Mutating a minibinder against a PIN domain-containing protein

The target is a PIN domain-containing protein from Bacteroidota: MVLSDTSIWIPYFNGEDSLDMKLKYQMIIEDKLCICPTILQEILQGTSTDIKYLKIRNTTDGLNRLECDAYKAAIGAAEIYRRLREKGVTIRKSNDCLIAWYALHFDIPLWYRDRDFDQISKYFPLRIFKDQNLAS

The starting binder is: GKEIVLSVEIDDKEIFKEVKKLIREFNLEYNNKLPDSEAEIEVRLQKISDNHWKVNLSFEDPKDEKAKEMFLDLIKKVKEVLKKQ

Predicted structure:
């Protein structure tokens, strides 16, 4: 199971022709992708038409949903942000702390292109998804 | 209004997994084969409680016969799986 960040979803829905997007397609077929509420909101609110919104919402409705108490998630994300700030690291997007919390809480590798997660991984045991087969 | 609707409740976890798989495969195939379709297709999977789910599938488009054909194939496959319930 892999949690795919918004930074991997947006190029997929925009039709990027890359090995990453071919891998993502295959992982959807194989039921290997998770989604959390924060990621779902980010990808849906960025849609420009009702038809695109429906196509994306339909695709994400079939994924593995990470569900937990929203107040627990909010507290956990805030704690991540505060610990990073104490280390002199300011995460530009507060949602990235919440996404990282979901990956940490469920012990799932995170797939991302956003460098904020590189900073988080220096101070938290965030697992990073890397596909060795794409390198071959 | 909506042209084709299927609304069902599922009480079996293995049946739900099969239906979820059919829907996932449909979404991928539909988006890949008909990326420019303006058909209004809605897929909604809801967990109501432990071992109880609701599935809503709907189609609306008076003129996209290829999208309609793919959607009807999904409906047929889902109904076939539900017969096991």
């Amino acid at each position: 199971m892999v949690l795919s960040d918004t930074s991997i979803w947006i190029p997929y829905f925009n039709g990027e022709d890359s090995l990453d997007m071919k891998l993502k397609y295959q992982m959807i077929i194989e039921d290997k992708l998770c989604i959390c509420p924060t990621i779902l909101q980010e990808i849906l609110q960025g849609t420009s038409t009702d038809i695109k919104y429906l196509k994306i919402r339909n695709t994400t409705d079939g994924l593995n949903r990470l569900e937990c108490d929203a107040y627990k998630a909010a507290i956990g994300a805030a704690e991540i942000y505060r610990r990073l700030r104490e280390k002199g690291v300011t995460i530009r997007k507060s949602n990235d702390c919440l996404i990282a919390w979901y990956a940490l809480h469920f012990d799932i590798p995170l797939w991302y292109r956003d460098r904020d997660f590189d900073q988080i991984s220096k101070y938290f045991p965030l697992r990073i998804f890397k596909d060795q087969n794409l390198a071959s | 209004g909506k042209e084709i609707v299927l609304s069902v409740e599922i009480d079996d976890k293995e049946i739900f997994k099969e239906v979820k798989k059919l829907i996932r495969e449909f979404n991928l195939e539909y988006n890949n084969k008909l990326p420019d379709s303006e058909a209004e297709i809605e897929v909604r999977l809801q967990k109501i409680s432990d071992n109880h789910w609701k599935v809503n599938l709907s189609f609306e488009d008076p003129k996209d016969e290829k999208a309609k054909e793919m959607f009807l194939d999904l409906i047929k496959k889902v109904k076939e799986v539900l017969k096991k319930q």

All structures and binding effects here are computed predictions, not measurements.

Q: The starting binder serves as the template, the best design so far. Does isoleucine in place of its Leu45 impair predicted binding?

A: No; predicted binding is left intact, and the template stays. On the binder's second strand, Leu45 packs against target Asp61 and hydrogen-bonds to it through the backbone. Isoleucine keeps only the bond, suggesting that the packing matters little.

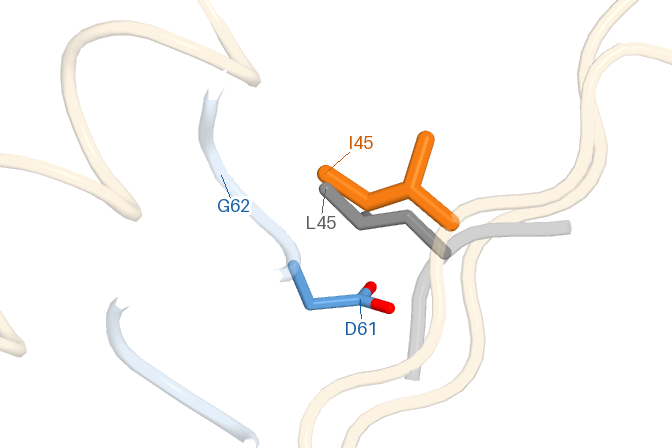
Isoleucine in place of Leu45 near target Asp61 and Gly62, with the old side chain gray, the new one orange and target residues blue. These views use one predicted model apiece and draw its polar contacts as dashes; the text counts only contacts that most of the models share.

Q: How would you characterise the impact of histidine in place of Ile41, together with tyrosine in place of Glu42, on the bound state?

A: The modelled bound state is greatly destabilised. In the template, the backbone of strand residue Ile41 bonds to target Asn58, and Glu42 forms a salt bridge with target Arg57. The variant has no reliable pose, and neither mutation can be singled out.

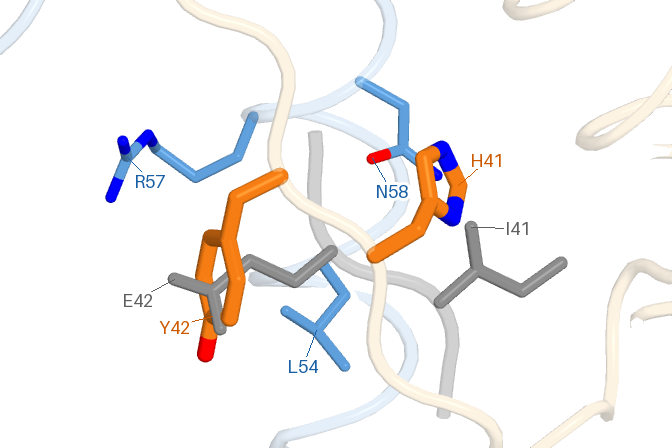
Histidine in place of Ile41 and tyrosine in place of Glu42, with target Leu54, Arg57 and Asn58.

Q: Is the variant with serine in place of Ala39 predicted to bind the target less well than the template?

A: No, comparable binding is predicted, and the template is unchanged. Both small residues only graze target Ile51 from a binder loop, and the added hydroxyl finds no partner on the target.

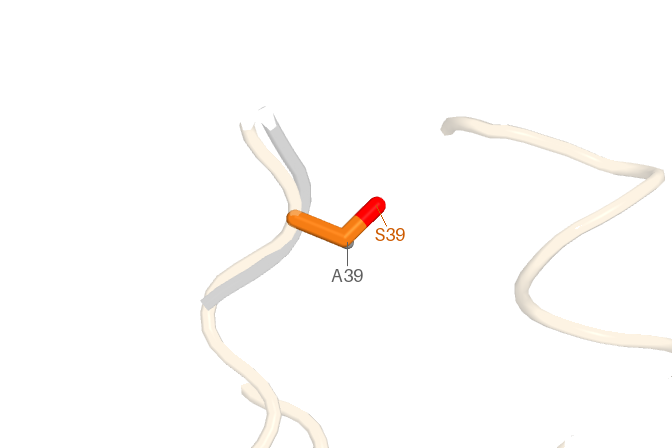
Serine in place of Ala39, with no target residue close enough to draw.

Q: Will the target be bound less tightly in the model with tryptophan in place of Tyr30 and valine in place of Ala39?

A: Yes, far less tightly, the prediction says. Either ring on the binder's first helix rests against target Lys55, and position 39 still skims target Ile51. However, binder Ser37 loses its backbone bond to Lys55, and binder Glu42 its salt bridge. Added bulk at either site may displace the loop.

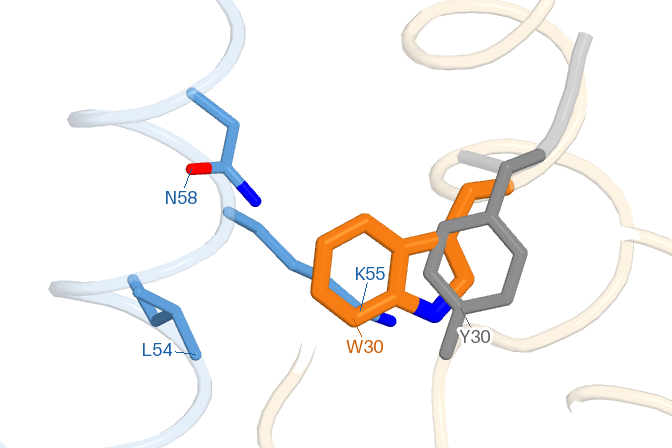
Tryptophan in place of Tyr30, with target Leu54, Lys55 and Asn58.

Q: Does lysine in place of Val43, with asparagine in place of Leu45, sacrifice predicted binding strength?

A: Yes, a great deal of predicted strength is sacrificed. The original strand residues pack against target Asn58 and Asp61, respectively, and bond to them through the backbone. No trustworthy pose emerges for the variant. A long, charged lysine may fit poorly here, but this round cannot separate the two mutations.

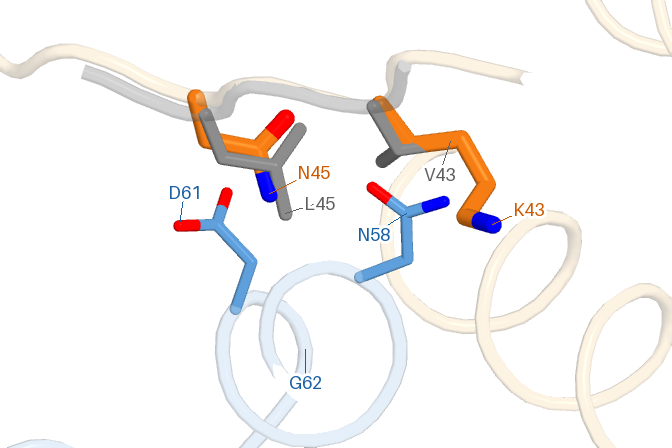
Lysine in place of Val43 and asparagine in place of Leu45, laid onto the earlier design's pose beside target Asn58, Asp61 and Gly62.

Q: Does aspartate in place of Asn51 impair computed binding?

A: No; computed binding is much the same, so asparagine stays. This binder loop position has no consistent contact with the target before or after, which probably explains why the new charge goes unnoticed.

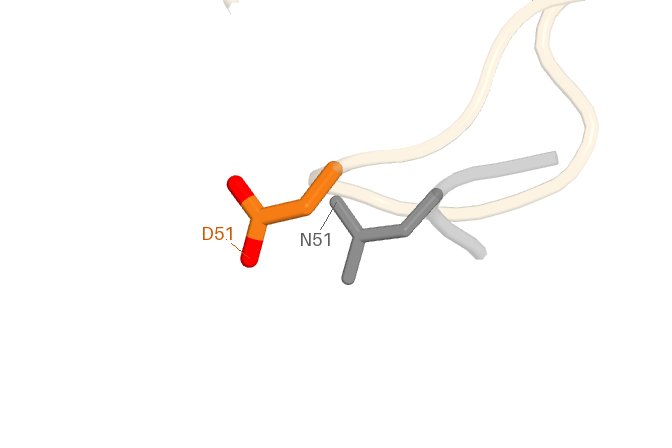
Aspartate in place of Asn51, with no target residue in drawing range.

Q: What impact does leucine in place of Ala39 have on the bound state?

A: The predicted bound state is destabilised. Alanine brushes target Ile51, whereas leucine brushes target Leu54. Binder Glu38 and Glu42 gain packing on those residues, respectively, but Glu42 loses its salt bridge and binder Asn27 leaves target Thr59. Binder Arg44 also approaches the like-charged target Arg57. Since serine is tolerated, size may be the difficulty.

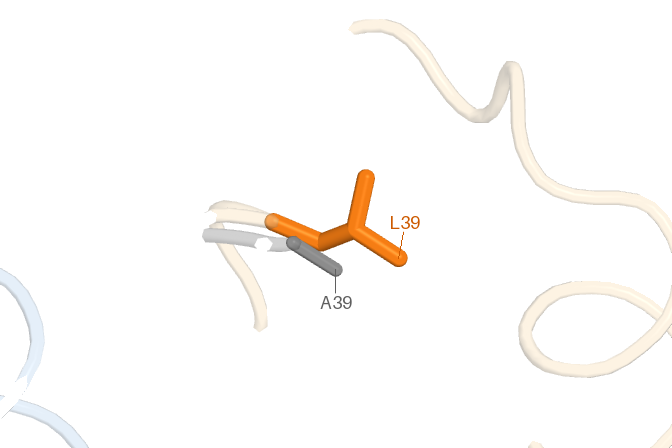
Leucine in place of Ala39, with no target residue near enough to show.

Q: Would one expect a variant with tyrosine in place of Ser37 to bind less well than the template?

A: Yes, it is predicted to bind much more weakly. The backbone of Ser37 ties the binder loop to target Lys55, while tyrosine loses that bond and hardly reaches target Ile51. Binder Asn27, Glu42 and Arg44 suffer the same losses and charge crowding as in the previous round. The large ring probably disturbs how the loop sits.

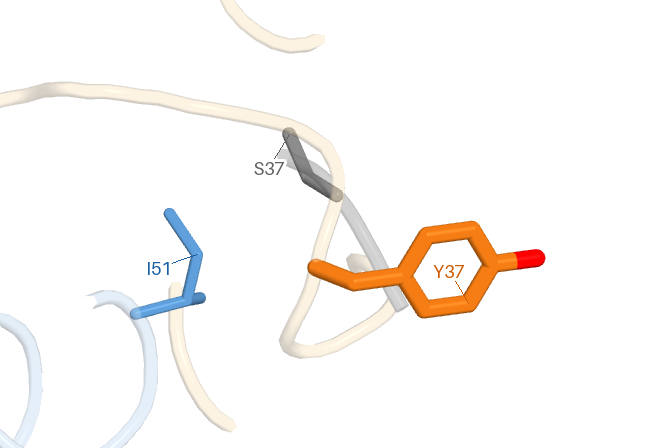
Tyrosine in place of Ser37 near target Ile51, with the old binder laid onto the new pose.

Q: Is the target expected to be held less tightly with arginine in place of Lys20?

A: No, it is predicted to be held more tightly, and this variant becomes the template. From the first helix, lysine hydrogen-bonds to target Asn64. Arginine keeps that bond, adds a salt bridge with target Asp31, and both packs on target Gly62 and bonds to its backbone. Its broad guanidinium group can serve several partners at once, which plausibly outweighs binder Arg44 moving near target Arg57.

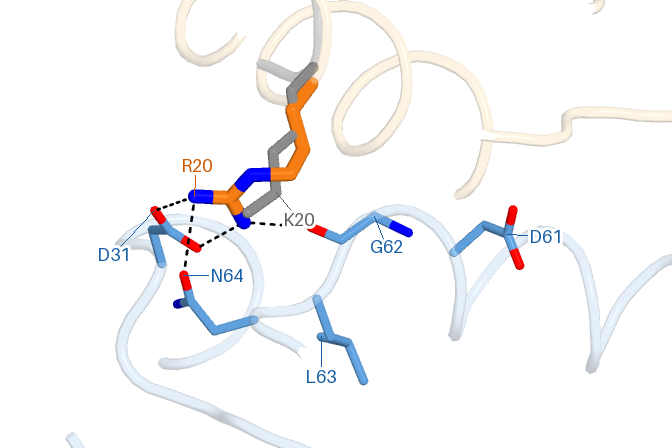
Arginine in place of Lys20, with target Asp31, Gly62 and Asn64 among the residues drawn.

Q: On this template, does serine in place of Ala39 cost modelled binding strength?

A: No, predicted strength is preserved, and alanine stays. Contact with target Ile51 remains marginal. Binder Arg20 lets go of target Asn64, so that bond appears dispensable.

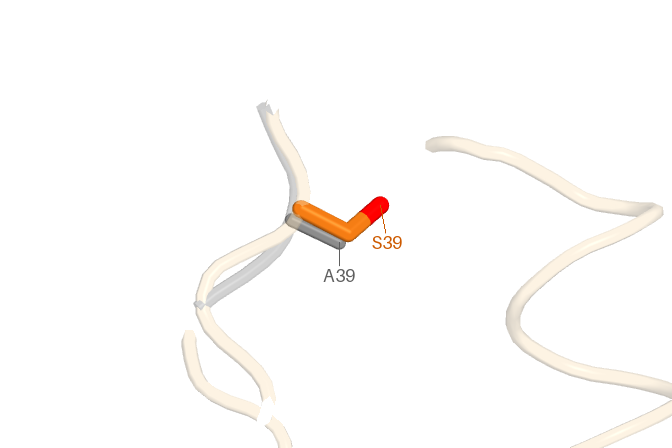
Serine in place of Ala39, again with no target residue close enough to draw.

Q: Is computed binding impaired by alanine in place of Leu28 together with tyrosine in place of Asn32?

A: No, predicted binding improves, and both mutations enter the template. On the first helix, Leu28 packs against target Tyr25, Ile28 and Ile29, while Asn32 has no lasting contact. Alanine gives up Ile28, the new tyrosine lies against Tyr25, and binder Glu25 settles on Ile29. The smaller residue may make room for the ring a turn away, though neither is tested alone.

The gain comes despite the loss of binder Arg20's bond to target Asn64 and binder Glu42's salt bridge. That bridge alone is therefore unlikely to explain the earlier setbacks.

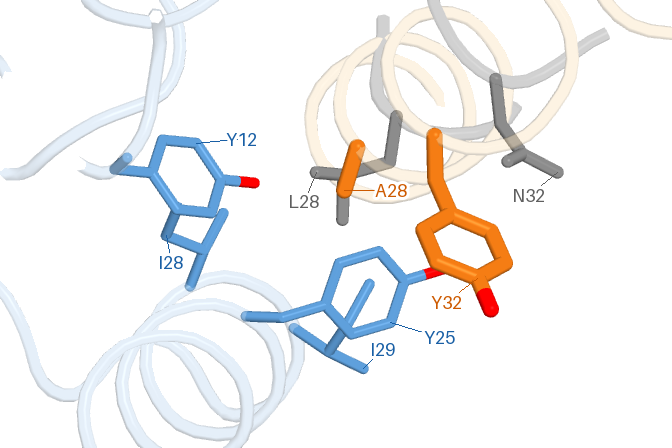
Alanine in place of Leu28 and tyrosine in place of Asn32, with target Tyr12, Tyr25, Ile28 and Ile29.

Q: How does the bound state respond to glutamate in place of Asn27 and leucine in place of Arg44?

A: It is strongly destabilised in the model. Helix residue Asn27 bonds to the backbone of target Asn58; glutamate still packs on target Asn58 and Thr59 but loses the bond, plausibly because it cannot donate hydrogen as an amide does. On the strand, leucine gives up arginine's packing on target Arg57 and only grazes target Asp61. Either mutation could contribute, and removing the like charge does not rescue the pair.

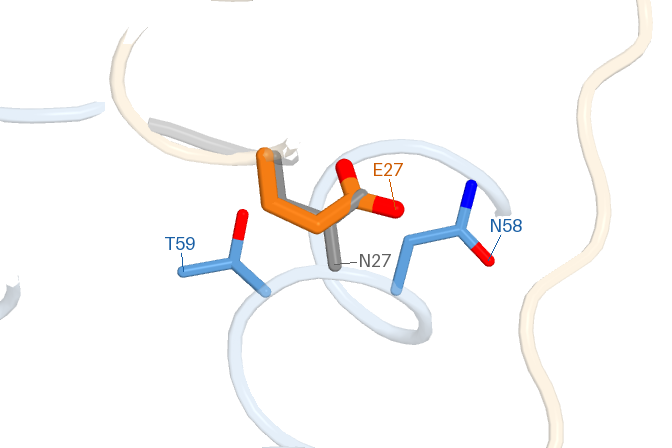
Glutamate in place of Asn27, with target Asn58 and Thr59.

Q: Would one expect poorer binding with threonine in place of Val43?

A: No; better binding is predicted, and threonine joins the template. It has valine's branched shape and keeps the backbone bond to target Asn58, though not the packing. Binder Asn27 also slips off target Thr59, and binder Leu45 loses its bond to target Asp61. These losses do not explain the gain, although a hydroxyl may suit the polar surroundings.

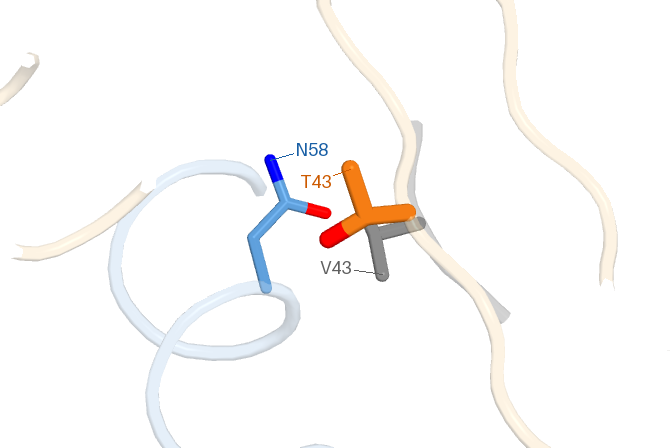
Threonine in place of Val43, beside target Asn58.

Q: Will the target be bound less tightly in the model with tyrosine in place of Ala28?

A: Yes, the modelled binding is far looser. Both residues pack on target Tyr25, but with the mutation binder Tyr32 loses its own contact there, and binder Glu25 leaves target Ile29. Binder Arg20 trades its bond to target Gly62 for one to Asn64. New packing by binder Arg24 on target Gly62 and binder Asn31 on target Lys55 does not compensate. The rings at positions 28 and 32 seem to compete for space.

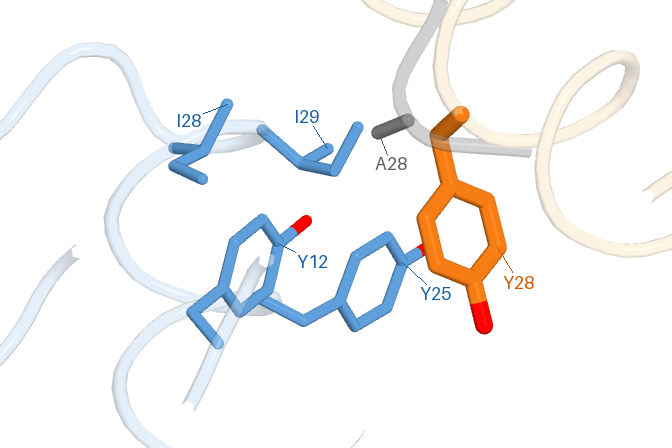
Tyrosine in place of Ala28, with target Tyr12, Tyr25, Ile28 and Ile29.

Q: Does glutamate in place of Leu45 sacrifice computed binding strength?

A: Yes, predicted strength falls. Leucine by now only skirts target Asp61 and Gly62. Glutamate restores the backbone bond to Asp61, and binder Ala28 and Glu40 gain packing on target Ile28 and Ile51, but binder Arg20 stops packing on Gly62. Placing a negative charge beside Asp61 may be the cost, since neutral isoleucine is tolerated in the first round.

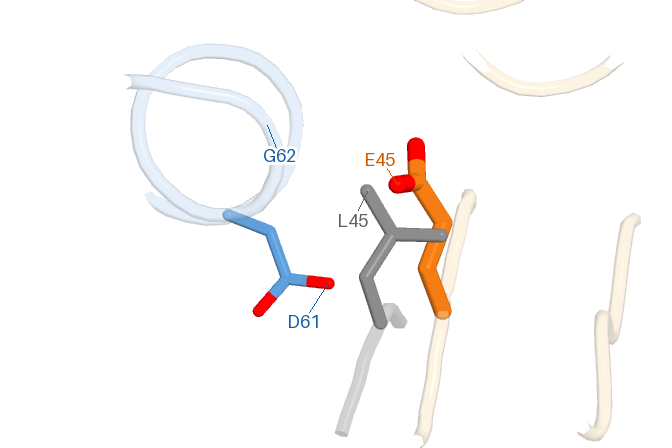
Glutamate in place of Leu45, with target Asp61 and Gly62.

Q: Does glutamine in place of Arg44 impair modelled binding?

A: No; predicted binding is about level, and arginine stays. In the template it packs on target Arg57 and hydrogen-bonds to target Asn58, while glutamine scarcely meets target Arg57 and Asp61. Relief from charge repulsion may offset the lost contacts. This tolerance casts more suspicion on Glu27 in the earlier pair, though leucine at 44 remains untested alone.

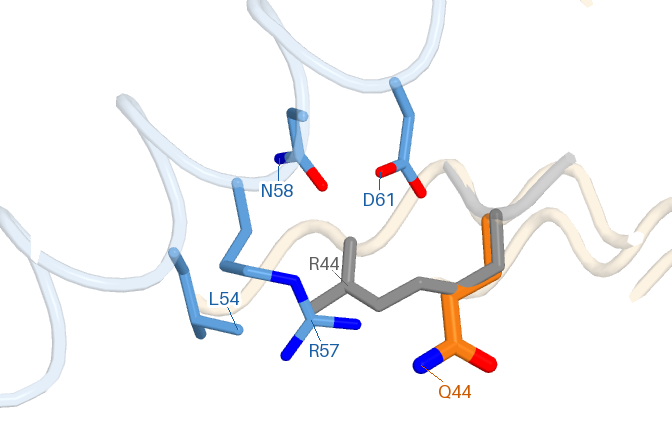
Glutamine in place of Arg44, with target Leu54, Arg57, Asn58 and Asp61.

Q: How would you characterise the effect of leucine in place of Glu29 on the bound state?

A: The computed bound state is essentially unaltered, and the template stands. Either side chain on the first helix only glances target Tyr25, apparently too lightly for added hydrophobicity to help.

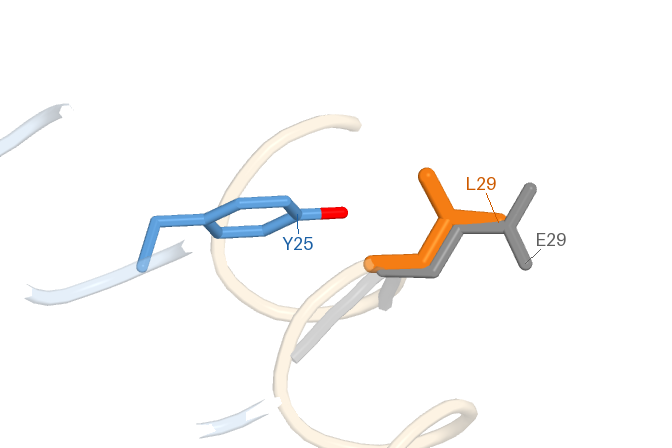
Leucine in place of Glu29, near target Tyr25.

Q: Would one expect isoleucine in place of Glu38 to weaken binding?

A: No, similar binding is expected, so glutamate remains. This loop position sits at the fringe of target Ile51, and isoleucine makes no firmer contact than glutamate.

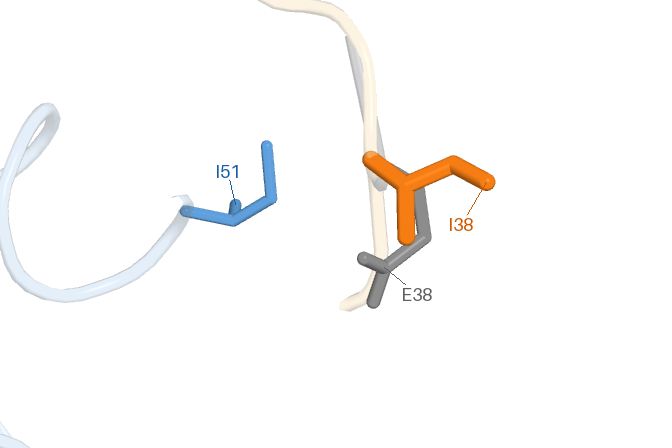
Isoleucine in place of Glu38, near target Ile51.

The best design carries Arg20, Ala28, Tyr32 and Thr43. Its modelled interface is confident, and it is predicted to bind far better than the starting binder.

Its sequence is: GKEIVLSVEIDDKEIFKEVRKLIREFNAEYNYKLPDSEAEIETRLQKISDNHWKVNLSFEDPKDEKAKEMFLDLIKKVKEVLKKQ

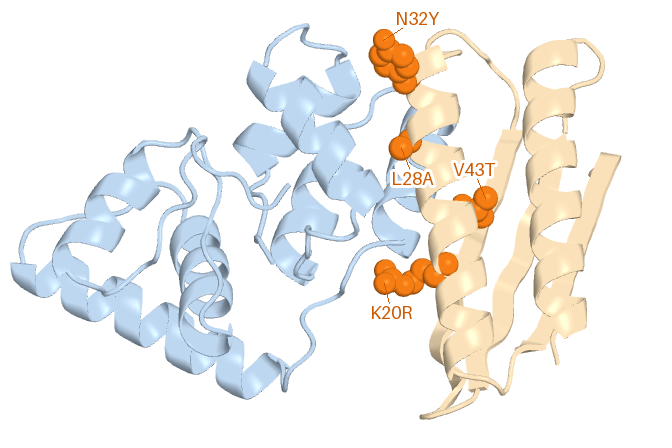
The whole final complex, with the target pale blue, the binder pale orange and side chains that differ from the start as orange spheres.

For this target, the predictions favour arginine at binder position 20, reaching target Asp31 and Gly62. Binder Arg24, never mutated, also pairs with Asp31 and bonds to the backbone of target Ile28 and Ile29. Over target Tyr25, they favour a small residue at binder position 28 combined with an aromatic ring at 32.

Target Asn58 is a hydrogen-bonding hub, engaged by the amide of binder Asn27 and the backbone at 41 and 43, where compact, polar threonine is preferred to valine. Binder Asn31 bonds to target Thr59, and the backbone of binder Pro35 and Ser37 holds target Lys55.

The predictions argue against bulk at binder positions 37 and 39, a second ring at 28 beside Tyr32, and negative charge at 45. Mutations at 27, 30, 41 and 42, and lysine at 43, call for caution, though they fare badly only as members of pairs. The single mutations tried at 29, 38, 44 and 51 make little predicted difference.